The starting design was an antibody Fv set against a YCII-related domain-containing protein from Legionellales.

Target sequence: MFIVQLTYLVPINEVNKYLQAHREFLDYHYKQGLLVASGPMKPPTGGIIIAATNDRAHLESVFKQDPYYLAEIAEYQFIEFTPVKHRNELKELIQKTEGKLC

Starting design: VH: EVQLVQSGAEVKKPGESLKISCKGSGYSFTDYWLGWVRQMPGKGLEWMGDISLRSSRIYYSEKFKVQVTISADKSISTAYLQWSSLKASDTAMYYCARLNMKYYDSLDYWGQGTLVTVSS VL: DIVMTQTPLSLSVTPGQPASISCRSSQSLYDEEFGSFLHWYLQKPGQSPQLLIYEVSNRFEGVPDRFSGSGSGTDFTLKISRVEAEDVGVYYCMQSVQISLTFGQGTKVEIK

Structure prediction before any mutation:
Amino acid sequence: MFIVQLTYLVPINEVNKYLQAHREFLDYHYKQGLLVASGPMKPPTGGIIIAATNDRAHLESVFKQDPYYLAEIAEYQFIEFTPVKHRNELKELIQKTEGKLC
Amino acid sequence: EVQLVQSGAEVKKPGESLKISCKGSGYSFTDYWLGWVRQMPGKGLEWMGDISLRSSRIYYSEKFKVQVTISADKSISTAYLQWSSLKASDTAMYYCARLNMKYYDSLDYWGQGTLVTVSS
Amino acid sequence: DIVMTQTPLSLSVTPGQPASISCRSSQSLYDEEFGSFLHWYLQKPGQSPQLLIYEVSNRFEGVPDRFSGSGSGTDFTLKISRVEAEDVGVYYCMQSVQISLTFGQGTKVEIK
């Protein structure tokens, strides 16, 4: 699985101009089953997105279509991790993500 | 300790150029935006614009975008506000201030101000 | 631009008494993702402005707890529970929901 960490390069009031388009981009990838959860950091200097994939190259290519990326208002860090402990509700998602059921 | 130190007071004539400075210390200068705020004698506060010290992006107030130039020199942690041709109506106190996203784009630390007097 | 309107513009207070300053914006300062982008500043006589309260109700570091902020949408209030001599100055509200930052016209607080 991945944590995609966004760091804003512009004031929050400029980020807000792209927020609706960014949400629509995220909604599409939630529907595709790629994304698990996302939201702004606190304090709001960036955002966190949790992705259910082991394919770094594909994930990076997806986020090149993010309105925040296209507007050059955020930097992206892709942090891979293995969810060795998790709630039961996520068990099937994690098993599929780790590439054993694809 | 976060400090913004501005250049000294200026007395100028109409038509002269001017460049005032704001030097940051006690923090990572390139991690923040820096804004300029005007206060005319006996009046309130007016935002003029701000600059990213990381990306060199600049946002101007519509009122000021043709009147002033905002710039920075990262190597000396210094931002600038510049006029090519001063008017008497430019007589004011000018503050620099640090824009901080952690505080919801508020201006958290301010310089001491630079008084600019433009008179015949 | 968002217009910020403060009331009253001037306030004369007996030491130890409460004070209240109102700020109204011409449009909502609320964002569902990030909250409300309303801040308060104090400019003491002969000094630079200083951040007092950010995001409606959060006191900036070093600000005494007699200062409190409240409000939502377009209507916001700064309260001083007991005014002290050091609280004299001009208070400004400011919005940062838009790139074009705008301040209220200021409220001058004086001691009787």

Binder residues are marked VH or VL and numbered sequentially along each chain; unmarked residues are the target's. Every structure and binding change here was predicted by computation, and none was measured.

VH Trp33 and CDR-H3 covered the target's Leu9–Pro11 loop, with VH Asp105 where that loop became a helix at Ile12 and Asn13. CDR-L3 also met Asn13, VL Phe34 lay between the helix and Pro40 and Pro44, and VL Glu33 formed a salt bridge with Arg23.

The first mutant, VH L99R, was flagged for a predicted loss of affinity. Both side chains rested against Pro11, but with arginine present, nearby VH Met101 left Pro11 and met Thr45. A long, charged side chain probably suited this nonpolar spot less well.

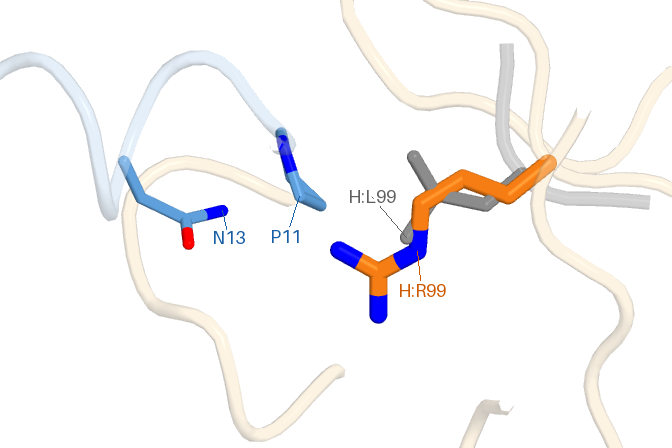
VH L99R beside Pro11 and Asn13, with the old side chain gray, the new one orange and target residues blue. These views use one predicted model apiece and draw its polar contacts as dashes; the text goes by what most predictions agree on, which may be fewer bonds.

With VH R57W/VL S96L in place, predicted binding was far weaker than for the starting design. VH Arg57 had touched Val10 and hydrogen-bonded to the Ala71 backbone, while the VL Ser96 backbone had bonded to Asn13. The mutant could not be placed reliably on the target, and neither mutation could be singled out.

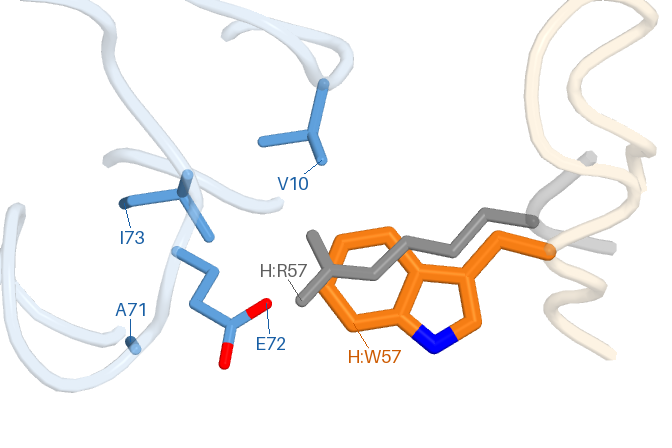
VH R57W near Val10, Ala71, Glu72 and Ile73.

VH S52R/D105P was expected to be highly detrimental to binding, and no dependable pose emerged. VH Ser52 had made no steady contact, but VH Asp105 had hydrogen-bonded to the backbone of Ile12 and Asn13 and to the Asn13 side chain. Proline cannot reproduce those bonds, though the added arginine may also have mattered.

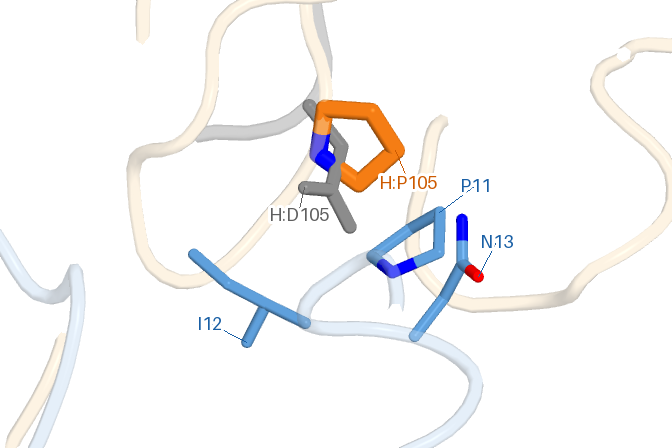
VH D105P laid onto the earlier pose, beside Pro11, Ile12 and Asn13.

I read VH K102Y/VH D105A/VL S96Q as a large predicted loss. It altered a contact with Pro43 and two partners of Asn13 at once, leaving the binding mode uncertain. Losing the aspartate was again a plausible cause, but not an isolated one.

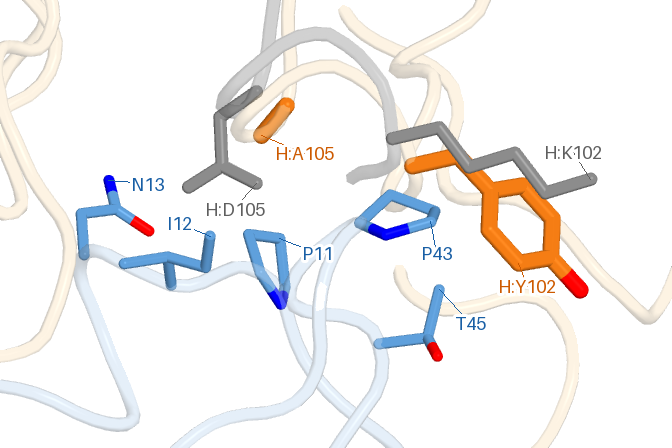
VH D105A/K102Y with Pro11, Ile12, Asn13, Pro43 and Thr45.

VH R57I/VH Y104S/VL F37W drew a flag for a steep drop in predicted affinity. The original residues had leaned on Val10, Pro44 and Ile12, respectively. Without a trustworthy structure for the mutant, the damage could not be traced to any one site.

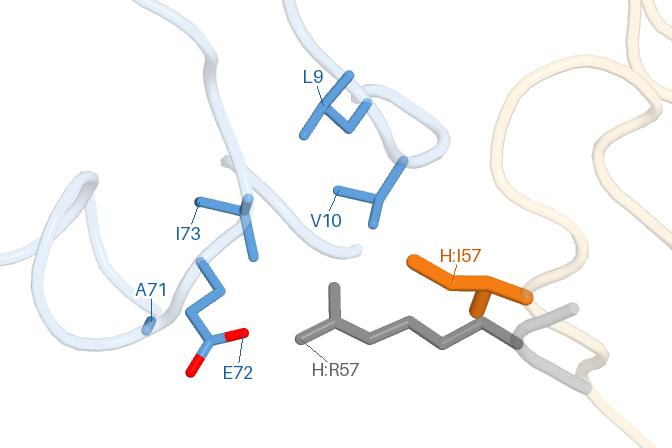
VH R57I near Leu9, Val10, Ala71, Glu72 and Ile73.

With VL E32D/I99K, modelled binding was stronger, and this became the working design. VL Glu32 had only grazed Arg23, whereas the shorter aspartate formed a salt bridge with it. VL Lys99 kept the isoleucine's contacts with Asn13 and Glu14 but not Lys17. Either mutation could have contributed.

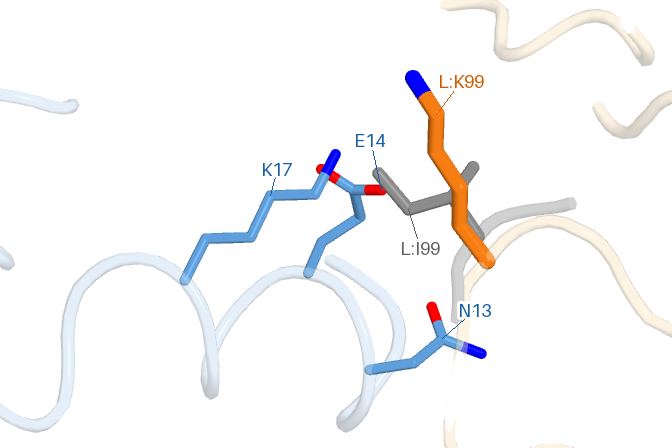
VL I99K beside Asn13, Glu14 and Lys17.

VH D105F was predicted to be severely detrimental relative to the working design, with no convincing placement on the target. This time the aspartate changed alone. The first turn of a helix exposes backbone NH groups that a carboxylate can cap, so a bulky ring unable to accept those bonds probably removed an anchor.

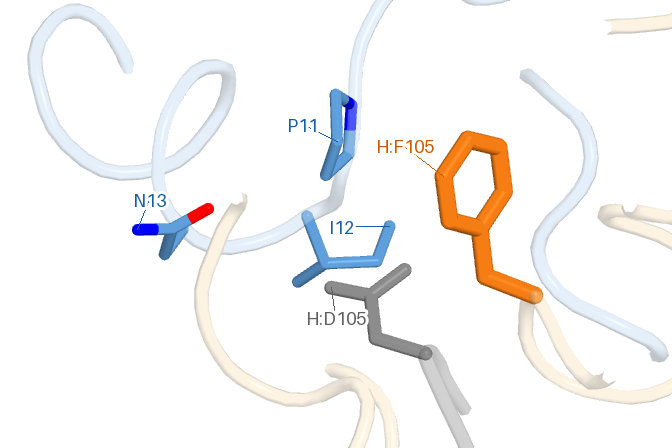
VH D105F beside Pro11, Ile12 and Asn13.

VL F34W came out as a predicted gain for binding and was carried forward. Phenylalanine had contacted Tyr8, Ile12, Asn16, Pro40 and Pro44. Tryptophan traded the prolines for Val15 and Leu19 and added a hydrogen bond to Tyr8. Its larger ring, which carries an NH donor, seemed to fit the helix face better.

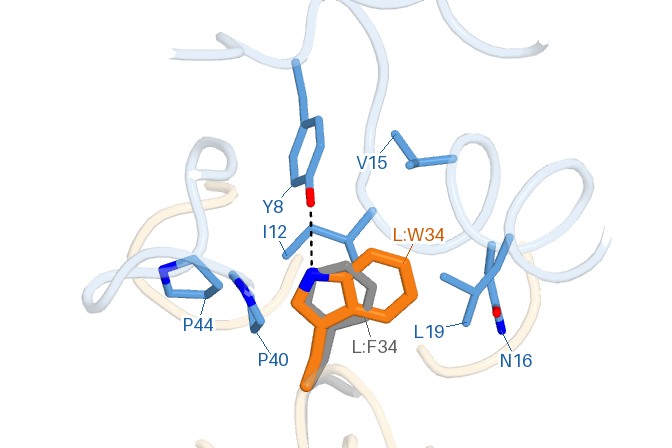
VL F34W among Tyr8, Ile12, Val15, Asn16, Leu19, Pro40 and Pro44.

The reversion VL K99I signalled a loss of computed affinity, so lysine stayed. Both residues lay against Asn13 and Glu14, and farther away VH Met101 exchanged Pro11 for Thr45. The lysine evidently contributed in its own right, but its contacts did not explain how.

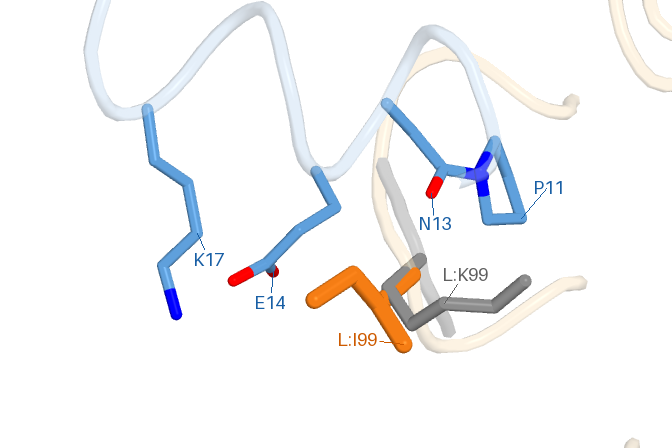
VL K99I with Pro11, Asn13, Glu14 and Lys17.

With VH S28T/VH D31K/VL D31N in place, predicted binding strengthened, and all three joined the working design. Neither VH position touched the target steadily before or after, and VL Asn31 hydrogen-bonded to Asn16 just as the aspartate had. Shedding negative charge may have helped, but the contacts offered no explanation.

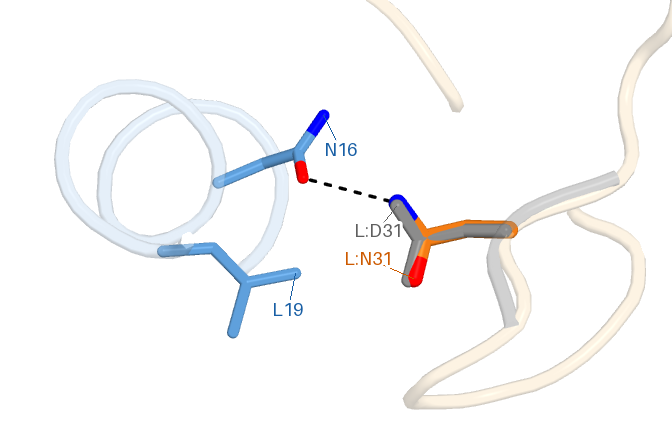
VL D31N beside Asn16 and Leu19.

VL F37Y was expected to harm binding badly. Either ring sat against Ile12, but in the mutant VL Trp34 lost its hydrogen bond to Tyr8 and picked up Pro44. The extra hydroxyl apparently disturbed the neighboring tryptophan.

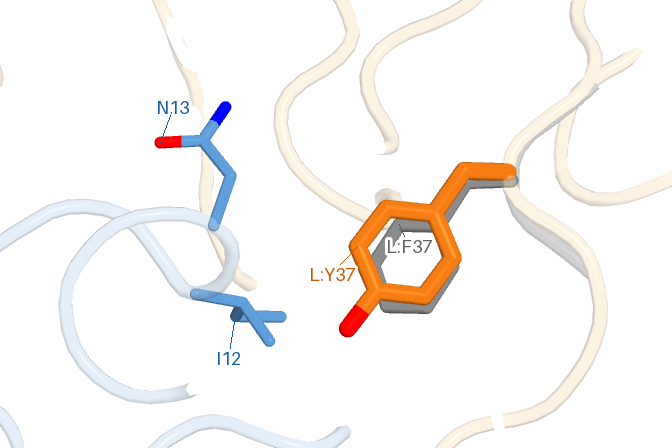
VL F37Y beside Ile12 and Asn13.

I counted VL D32S/S96D as a predicted loss. VL Ser32 reduced the Arg23 salt bridge to a hydrogen bond, while VL Asp96 gave up the backbone bond to Asn13 and merely brushed it. VH Asp105 also lost a bond to Asn13. New contacts from VL Val97 to Asn16 and VL Lys99 to Lys17 seemingly could not compensate.

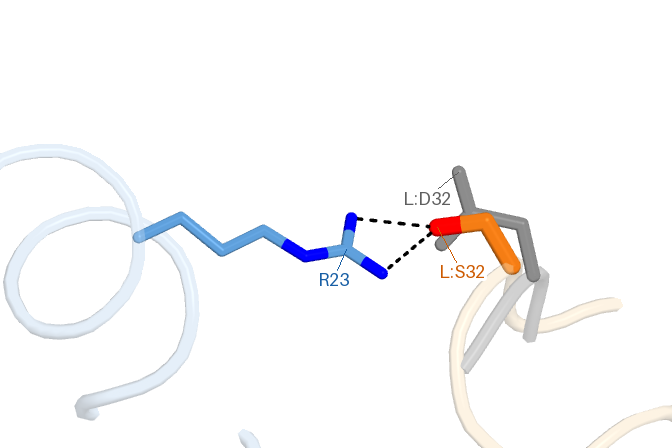
VL D32S beside Arg23.

VH M101S/K102L was flagged for lower predicted affinity. VH Met101 had spanned Tyr8, Pro11 and Ile12, but serine reached only Ile12. VH Leu102 kept Pro43 and added Thr45. The lost methionine packing looked the likelier cause, although the mutations were not tried separately.

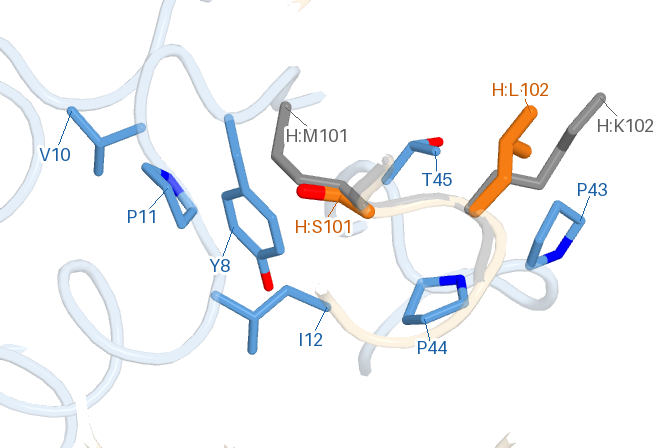
VH M101S/K102L among Tyr8, Pro11, Ile12, Pro43 and Thr45.

With VL W34M, modelled binding was far weaker than for the working design. Methionine still touched Tyr8 and Ile12, but it lay toward Pro40 and Pro44, abandoning Val15, Asn16, Leu19 and the Tyr8 hydrogen bond. Hydrophobicity alone appeared insufficient here.

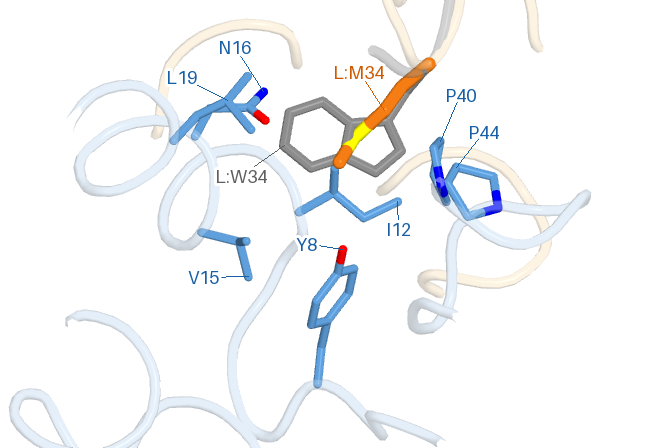
VL W34M among Tyr8, Ile12, Val15, Asn16, Leu19, Pro40 and Pro44.

VL V97A/K99P was predicted to be roughly neutral for binding and was not adopted. VL position 97 hardly reached the target with either side chain, while VL Pro99 kept Glu14 and added Asn13. VH Tyr59 also gained Val10 and Pro11. In this pairing, at least, a positive charge at VL position 99 seemed dispensable.

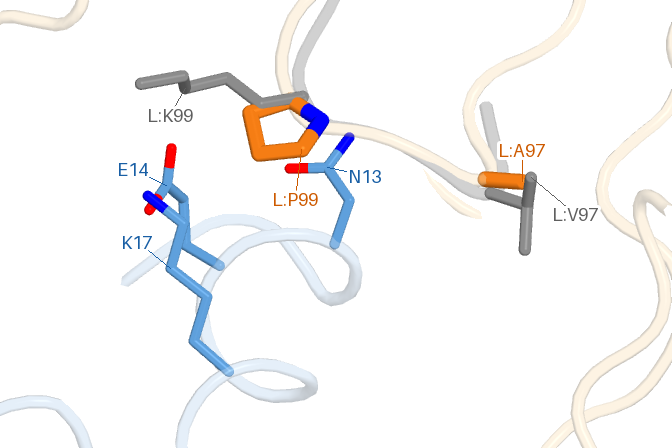
VL V97A/K99P near Asn13, Glu14 and Lys17.

The best design overall carried VH S28T/D31K and VL D31N/E32D/F34W/I99K, and it was predicted to bind far better than the start. In its confidently modelled interface, VH Arg54 also touched Leu9 and formed a salt bridge with Glu75.

Final design: VH: EVQLVQSGAEVKKPGESLKISCKGSGYTFTKYWLGWVRQMPGKGLEWMGDISLRSSRIYYSEKFKVQVTISADKSISTAYLQWSSLKASDTAMYYCARLNMKYYDSLDYWGQGTLVTVSS VL: DIVMTQTPLSLSVTPGQPASISCRSSQSLYNDEWGSFLHWYLQKPGQSPQLLIYEVSNRFEGVPDRFSGSGSGTDFTLKISRVEAEDVGVYYCMQSVQKSLTFGQGTKVEIK

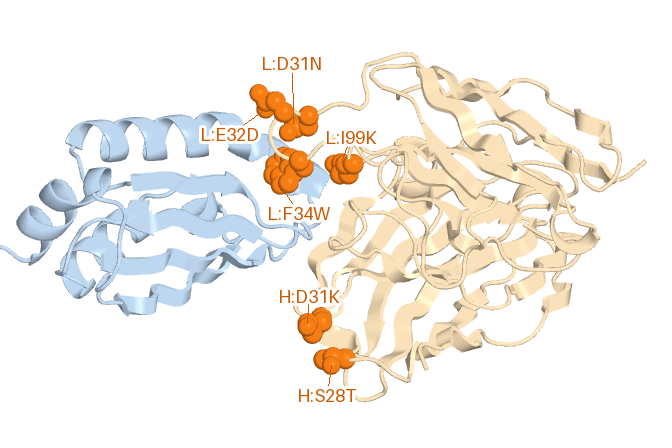
The final complex, with the target pale blue, the binder pale orange and side chains that differ from the start as orange spheres.

Against this target, the predictions favored a binder that gripped the helix beginning at Ile12 and the loop leading into it. The clearest preferences were aspartate at VH 105 to cap the helix, tryptophan at VL 34 to lie along it and bond to Tyr8, and phenylalanine at VL 37 against Ile12. Leucine beat arginine at VH 99, and lysine beat isoleucine at VL 99. Combined mutations gave more tentative support to a long nonpolar side chain at VH 101, aspartate at VL 32 facing Arg23, and a small serine at VL 96 beside Asn13. The changes most clearly worth avoiding, by these predictions, were replacing the capping aspartate, swapping the tryptophan for a flexible chain, and adding even a hydroxyl to VL Phe37.